# Side-chain changes in an antibody Fv directed at a K homology domain

## The starting design

The starting design is an antibody Fv modelled against a K homology domain-containing protein from Emiliania huxleyi. All structures and binding outcomes here come from prediction, not measurement.

Target: PRVLKLLFPHNSCGVVMGRGGEFIRQLITATGASVRISQPSEMIVATQERVVTISGNVAAVDAAQDAIFQRM

Starting design: VH: EVQLQQSGPELVKPGASVKVSCKASGYTFTDHDYYWVKQSHGKSLEWIGYIIPANGYTSYNQKFKGKATLTVDKSSSTAFMHLNSLTSEDSAVYYCARRRSGEGAYLDYWGQGTSVTVSS VL: DIVLTQSPASLAVSLGQRATISCKASQSLDDDGDYVLNWYQQKPGQPPKLLIYAADNLASAIPARFSGSGSGTDFTLNIHPVQEEDAATYYCQQFSFQSVTFGGGTKLEIK

Predicted starting complex, target first:
């Protein structure tokens, strides 16, 4: 198992998730990776960034990371 | 015909547990995700959590972490919600509802509801 | 932690007239990009029924007399013309990847 944590600007998280989470939920289903995104209230204030946590086997985490970055 | 058939009413004592079932029919179970919603008497609706059947991914309302556990059984097309350590505050009607994976940002079909009554 | 405040809490509308129900969010639903605002109808003894999704899209098989509008923090459900079967409680709902919140409900009565 692998855990990858990424920092994304708060304003970019909505694009990553898609409306109602539709992109990220399709991603979870397609790759088998688990993805969590910190709430706006948990944002890193100094940088205005939120934490995206991706976990699963190496192949799943790599595929999820690639898809998220391609979306951006 | 789409159906989400929930298990029947539960009358239980404080401290007990209950497992509510939500059986899907009339469509492919794994094409949807399953949300659970609590409606206390005379009050609004509270989201409990959801589960994605494809891999068992769950997301919970912080209020219900530790209280509710969501599971699915794909072979029986059934979603389950387990509530532990029941108190009178858990007395409510509980609904399951479906969301199409991929393109639905709404709950387009709801089960009939399961009444849970916790009494001493 | 988005709070949805509906107003009014209840209203009575004459048959054939317009009912207007407001839902106000505690923060803009446009800021994060993943929030969606939906409307549901619930009659006594029944589960909620989807009416409007994504602010202004009519759900399947819902009559055109229902409409939604709004953005940011202010959203509106309109019913025109109001019919007898519209007596119900109406809920707005914000819907996102990791959060689902409902408004307190608005009870519509036909006078």
């Amino acid at each position: 198992p692998r855990v990858l944590k990424l920092l994304f600007p708060h304003n970019s998280c909505g694009v990553v998730m898609g409306r109602g989470g539709e992109f990220i939920r399709q991603l979870i289903t397609a790759t088998g990776a688990s993805v969590r995104i910190s709430q706006p209230s948990e944002m890193i204030v100094a940088t205005q960034e939120r934490v995206v946590t991706i976990s699963g086997n190496v192949a799943a985490v790599d595929a999820a990371q690639d898809a998220i970055f391609q979306r951006m | 015909e789409v159906q989400l058939q929930q298990s029947g009413p539960e009358l239980v004592k404080p401290g007990a547990s209950v497992k509510v079932s939500c059986k899907a029919s009339g469509y492919t179970f794994t094409d949807h995700d399953y949300y659970w919603v609590k409606q206390s008497h005379g009050k609004s609706l509270e989201w409990i959590g959801y589960i994605i059947p494809a891999n068992g991914y769950t997301s919970y309302n912080q209020k219900f972490k530790g209280k509710a556990t969501l599971t699915v059984d794909k072979s029986s097309s059934t979603a389950f919600m387990h509530l532990n350590s029941l108190t009178s505050e858990d007395s409510a009607v509980y609904y399951c509802a479906r969301r199409r994976s991929g393109e639905g940002a709404y709950l387009d079909y709801w089960g009939q509801g399961t009444s849970v009554t916790v009494s001493s | 932690d988005i709070v949805l405040t509906q107003s009014p809490a209840s209203l009575a509308v004459s048959l054939g007239q317009r009912a207007t129900i407001s839902c106000k969010a505690s923060q803009s639903l446009d800021d994060d990009g993943d929030y969606v605002l939906n409307w549901y109808q619930q009659k006594p003894g029944q589960p909620p029924k989807l009416l409007i999704y994504a602010a202004d899209n009519l759900a399947s098989a819902i009559p055109a007399r229902f409409s939604g509008s709004g953005s940011g923090t202010d959203f509106t459900l309109n019913i025109h013309p109001v019919q007898e079967e519209d007596a119900a409680t109406y809920y707005c709902q914000q819907f996102s990847f990791q959060s689902v919140t409902f408004g307190g409900g608005t009870k519509l009565e036909i006078k």

Binder residues are prefixed HC (heavy chain) or LC (light chain), and unprefixed residues belong to the target. Numbering is sequential along each chain and follows no antibody scheme.

The heavy chain surrounds the helical residue R25, which forms a salt bridge with HC D33 and hydrogen bonds with HC Y35 and HC Y50. HC I52, HC N55 and HC Y57 gather around I28. CDR-L1 lies along the stretch from G14 to G20, while LC F97 of CDR-L3 rests on a largely hydrophobic patch that includes M17, I24 and I28.

## The CDR loops around G14 to I37

Trial 1 combines HC G104Y and LC G33D. The first glycine has no steady target contact, and the second grazes G14, G18 and R19. Computationally, this variant binds far less favorably than the starting design, which is kept. No reliable pose emerges, so the contacts cannot explain the loss.

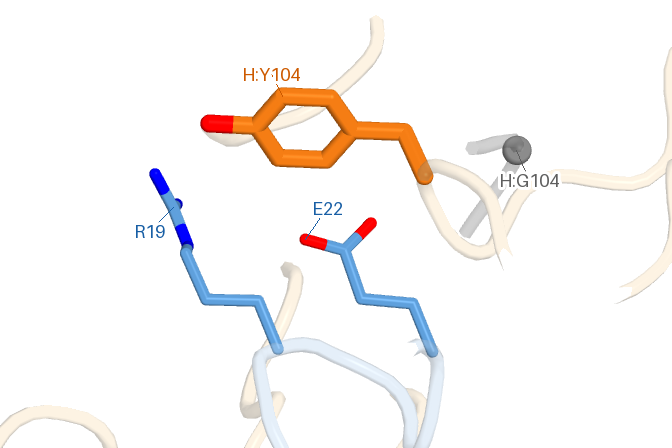
HC G104Y overlaid on the earlier pose near R19 and E22, with the old side chain gray, the new one orange and target residues blue. Dashes in these pictures mark polar contacts in a single prediction; some don't hold up in repeat predictions, and the text doesn't count them.

Trial 2 makes HC D33E, LC D32P and LC Q98D. The original aspartates form salt bridges with R25 and R50, respectively, and LC Q98 bonds to the I37 backbone. If these changes are made, predicted binding is poorer. The variant cannot be placed with confidence; disturbing several polar contacts together may be responsible.

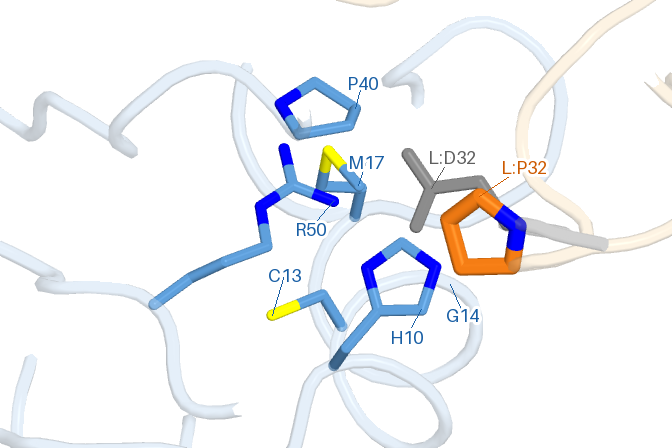
LC D32P with H10, C13, G14, M17, P40 and R50.

Trial 3 introduces HC N55I, LC Y35Q and LC F97V. The old residues respectively bond to the I28 backbone, brush P40 and cover the hydrophobic patch. Our calculations indicate that the set strongly disfavors complex formation. Loss of the phenyl ring is a plausible cause, but it is not isolated and the pose is uncertain.

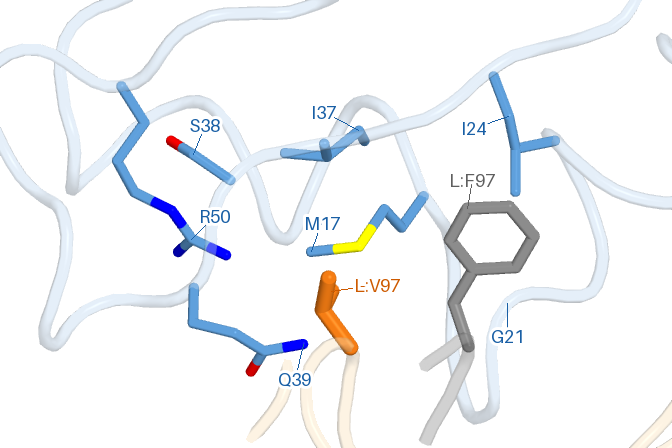
LC F97V overlaid on the earlier pose near M17, G21, I24 and I37.

Trial 4 makes HC Y57F, HC G102T and LC G33D. HC Y57 lies against I28 and S34 and bonds to the V35 backbone, the HC G102 backbone bonds to Q26, and LC G33 only grazes the target. Predicted binding goes up, and this becomes the best design so far.

HC F57 gives up the V35 bond but adds packing against R36, and HC T102 keeps the Q26 bond. LC D33 makes only light contact, while LC D32 loses its bonds to G14 and R50. These contacts do not clearly explain the gain. Because LC G33D is tolerated here, HC G104Y is the likelier liability in trial 1.

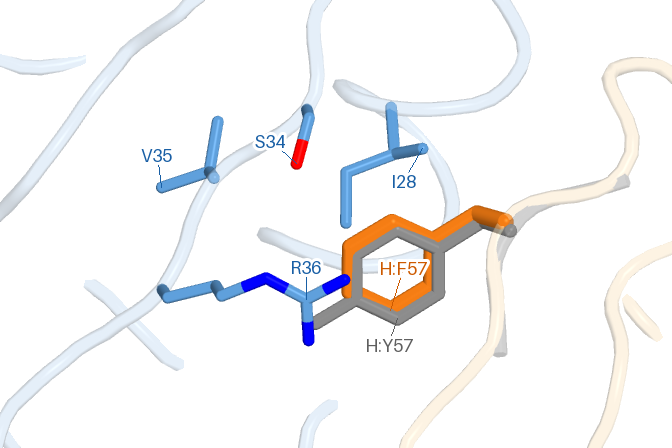
HC Y57F with I28, S34, V35 and R36.

Trial 5 tests LC F95P, replacing a ring that just reaches G20. In the models, the change appears to compromise binding severely, leaving no dependable pose. Proline restricts the backbone and may distort the loop that presents LC F97.

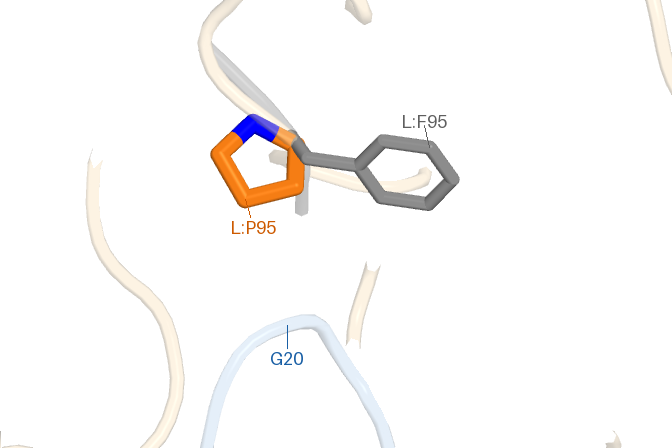
LC F95P overlaid on the earlier pose near G20.

## The helix end near T29 and the surface around G14

Trial 6 pairs HC N55R with LC D32Y. The asparagine bonds to the I28 backbone, and the aspartate now only skims G14. Computationally, the pair binds favorably compared with the best design so far, and both changes are carried forward.

HC R55 lies against I28, T29 and G32 and bonds to the backbone of T29 and A30. Arginine probably suits this site because it can reach carbonyls exposed at the helix end. LC Y32 meets H10 and P40 and forms a backbone hydrogen bond with G14. Either change could contribute.

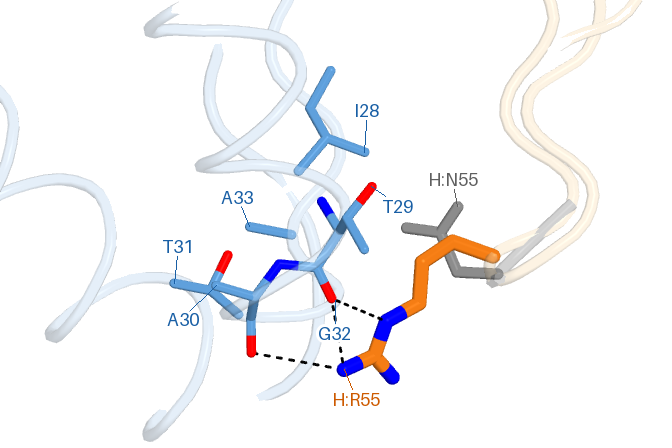
HC N55R with I28, T29, A30, T31, G32 and A33.

Trial 7 makes HC I52T at a residue resting against I28. With this change, binding is expected to be poorer. Threonine holds no steady target contact, suggesting that it is too short and polar to cover I28.

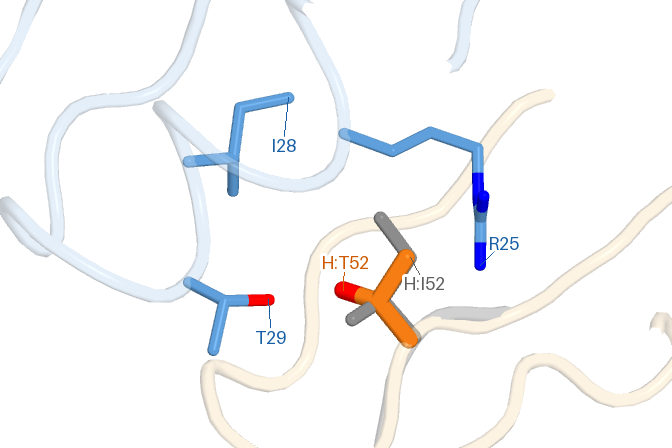
HC I52T with R25, I28 and T29.

Trial 8 combines HC R100Q, LC D34Q and LC F95H. HC R100 and LC F95 lightly touch R25 and G20, respectively. LC D34 lies against G14, G18 and R19 and bonds to the backbone of R19 and G20. Our calculations indicate that the combination strongly disfavors the complex. Without a trustworthy pose, the cause is unresolved.

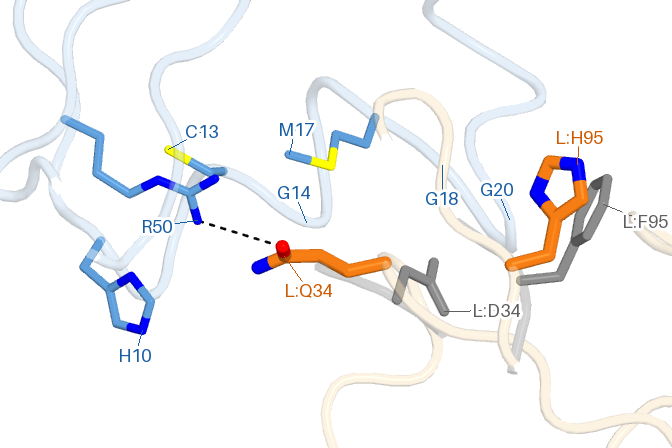
LC D34Q and LC F95H with G14, M17, G18, G20 and neighboring target residues.

Trial 9 pairs HC R100Q with HC G104I. The arginine grazes R25, and the glycine backbone now bonds to E22. Predicted binding goes down sharply, and the complex has no well-defined arrangement. As in trial 1, adding a side chain at HC position 104 may crowd or reshape CDR-H3, although the accompanying change could also matter.

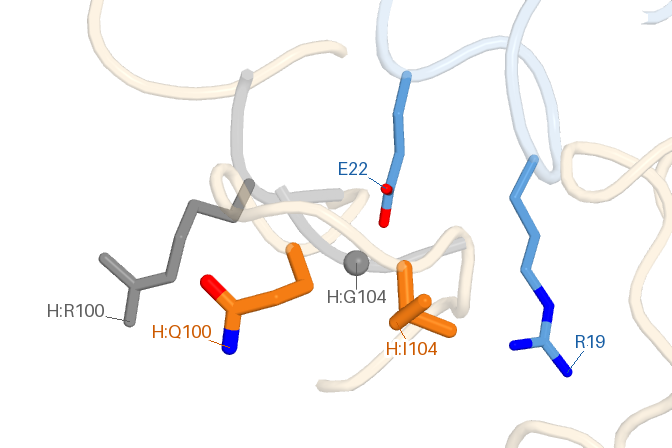
HC G104I and HC R100Q overlaid on the earlier pose near R19 and E22.

Trial 10 makes the reversion HC R55N alone, replacing the arginine bonded to T29 and A30. In the models, this appears to compromise binding greatly. Asparagine bonds only to the I28 backbone. Across the interface, LC Y32 loses its G14 bond, and LC D33 loses the M17 packing and R50 salt bridge it has acquired. The arginine therefore matters in its own right, perhaps by steadying the whole pose.

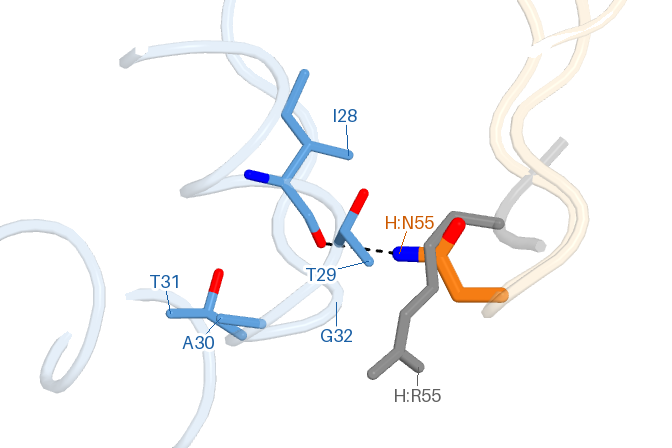
HC R55N with I28, T29, A30, T31 and G32.

## The light chain along the G18 to G21 loop

Trial 11 introduces LC D33T and LC S96R. The aspartate contacts M17 and pairs with R50, while the serine brushes G20 and G21. Computationally, the variant binds much less favorably than the best design so far. Its pose is uncertain, but removing a negative charge and adding a positive one may suit this arginine-rich surface poorly.

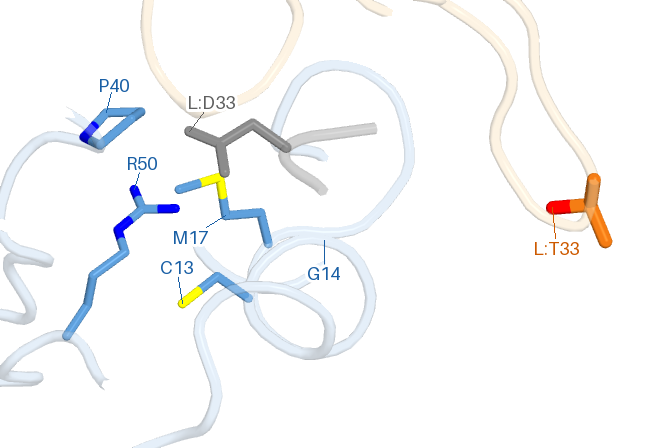
LC D33T overlaid on the earlier pose near C13, G14, M17, P40 and R50.

Trial 12 isolates LC D34Q, at the aspartate that lies against G14, G18 and R19. If this change is made, modelled binding is poorer. Glutamine keeps the G14 contact and the G20 backbone bond but releases G18 and R19. LC D33 shifts from M17 and R50 to R19, and LC Y32 loses its G14 bond. The shorter, charged aspartate seems to hold CDR-L1 in better register.

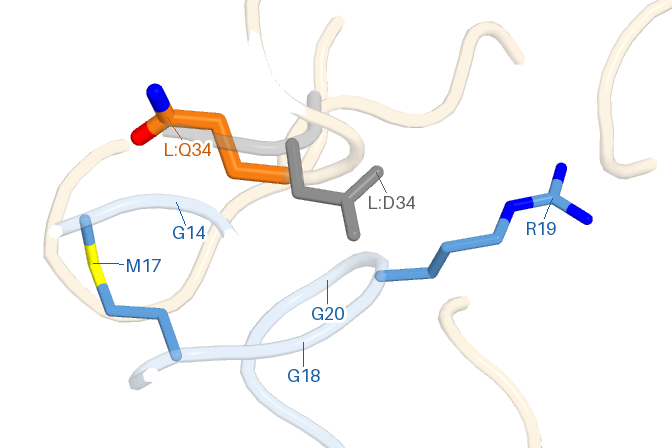
LC D34Q with G14, M17, G18, R19 and G20.

Trial 13 tests LC F95L, where the ring makes only marginal contact with G20. Our calculations indicate that the change favors complex formation, and it joins the best design so far. Leucine settles against G20 and LC F97 gains V35, although some contacts lapse, including HC R55 with I28 and the LC D34 bond to R19. A smaller hydrophobic residue may fit the glycine-rich loop more closely without the backbone constraint of proline.

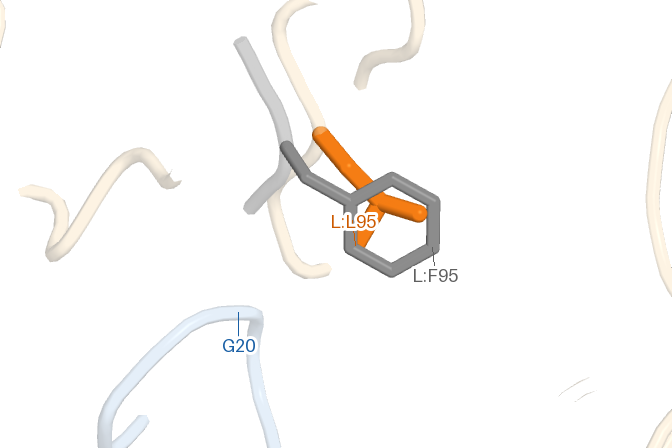
LC F95L with G20.

## CDR-H2 and CDR-L3 at the helix and adjoining strand

Trial 14 makes HC R55N, HC F57Y and HC R100Y. The old residues respectively bond to the helix end, lie against I28, S34 and R36, and graze R25. Predicted binding goes down steeply, with no reliable pose. Given trial 10, losing HC R55 probably accounts for at least part of the drop.

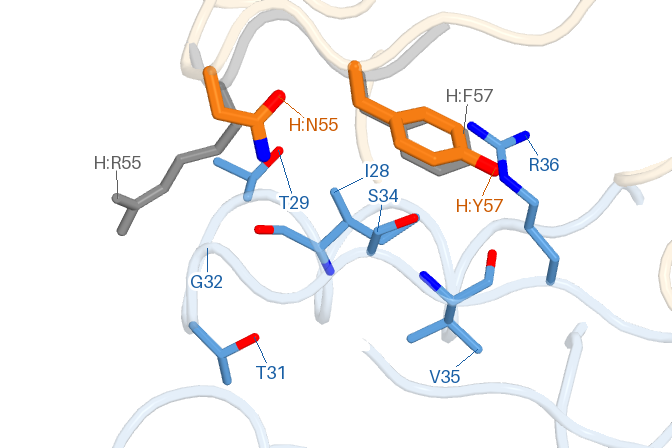
HC R55N and HC F57Y overlaid on the earlier pose near I28, T29, G32, S34 and R36.

Trial 15 pairs HC Y50S with HC T58V. The tyrosine now only skims R25, and the threonine backbone bonds to R36. In the models, the pair appears to compromise binding. Both contacts persist and HC F57 gains V35, but HC R55 loses its T29 packing and A30 bond, and LC F97 loses V35. The cost may thus be indirect.

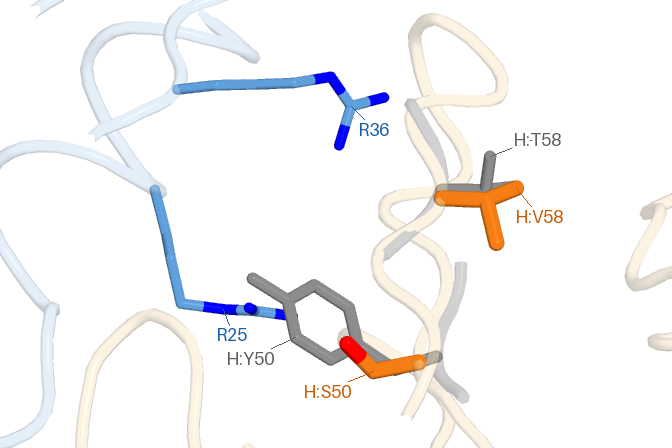
HC T58V and HC Y50S with R25 and R36.

Trial 16 combines LC L95F and LC F97V, at the residues covering G20 and the hydrophobic patch. Computationally, this variant binds far less favorably than the best design so far. LC F95 again scarcely reaches G20. Valine keeps M17, G21 and I24 but misses R25, I28 and V35, and a regained bond from HC Y35 to R25 does not compensate. Reduced coverage probably adds to the cost of reversing trial 13.

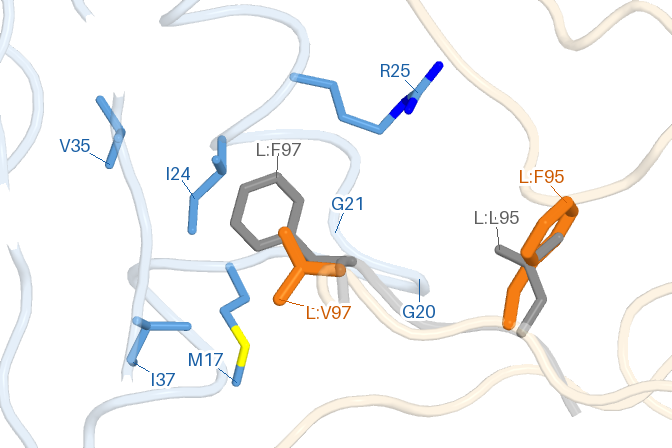
LC F97V and LC L95F with M17, G20, G21, I24, R25, V35 and I37.

Trial 17 introduces HC R55N, HC G104N and LC L95T. The old residues respectively bond to T29 and A30, brush E22 and rest on G20. Our calculations indicate that the set strongly disfavors complex formation. The new contacts cannot be determined, and only HC R55N has been shown to be costly alone.

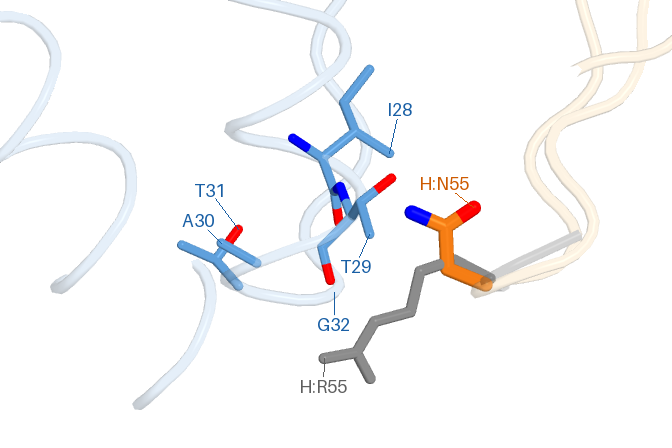
HC R55N overlaid on the earlier pose near I28, T29, A30, T31 and G32.

Trial 18 makes HC F57Y, HC S101R and LC D33M. The phenylalanine meets I28, S34 and R36, the serine grazes R25 and Q26, and the aspartate pairs with R50. With these changes, binding is expected to be poorer. HC Y57 adds hydrogen bonds to V35 and R36, and HC R101 adds one to T29. LC M33, however, trades the salt bridge for contact with G14 and V15, and LC Y32 loses its G14 bond. The CDR-L1 losses may outweigh the new bonds.

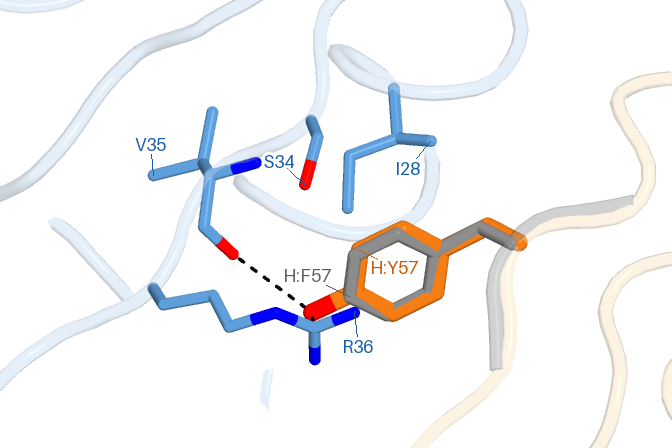
HC F57Y with I28, S34, V35 and R36.

## The interface as a whole

The best design overall comes from trial 13. It carries HC N55R, HC Y57F, HC G102T, LC D32Y, LC G33D and LC F95L. Its interface is confidently modelled, and it is predicted to bind far better than the starting design.

Final design: VH: EVQLQQSGPELVKPGASVKVSCKASGYTFTDHDYYWVKQSHGKSLEWIGYIIPARGFTSYNQKFKGKATLTVDKSSSTAFMHLNSLTSEDSAVYYCARRRSTEGAYLDYWGQGTSVTVSS VL: DIVLTQSPASLAVSLGQRATISCKASQSLDDYDDYVLNWYQQKPGQPPKLLIYAADNLASAIPARFSGSGSGTDFTLNIHPVQEEDAATYYCQQLSFQSVTFGGGTKLEIK

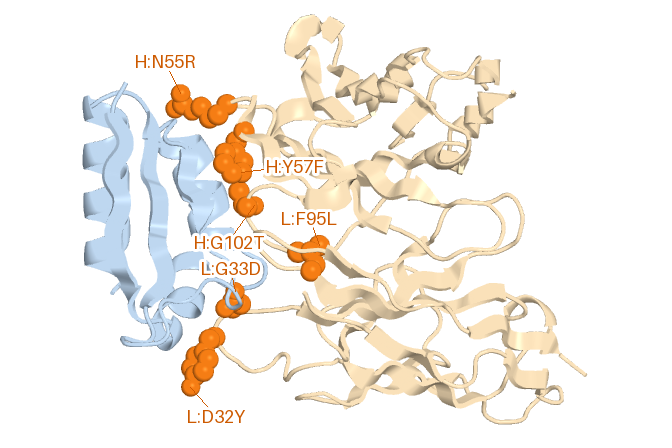
The final complex, with the target pale blue, the binder pale orange and side chains that differ from the start as orange spheres.

On the heavy chain, the predictions favor arginine at HC 55 to reach the backbone of T29 and A30, and hydrophobic isoleucine at HC 52 against I28. On the light chain, they favor aspartate at LC 34 beside R19 and leucine at LC 95 against G20. Single changes support each of these preferences.

Contacts and combined changes further suggest a large aromatic residue at LC 97 over the hydrophobic patch, aromatic rings at HC 57 and LC 32, and aspartates at HC 33 and LC 33 to pair with R25 and R50. The predictions argue against proline at LC 95 and against shortening HC I52 or HC R55. Less directly, they also disfavor shrinking LC F97, replacing the glycine at HC 104 or removing the negative charge that faces R50.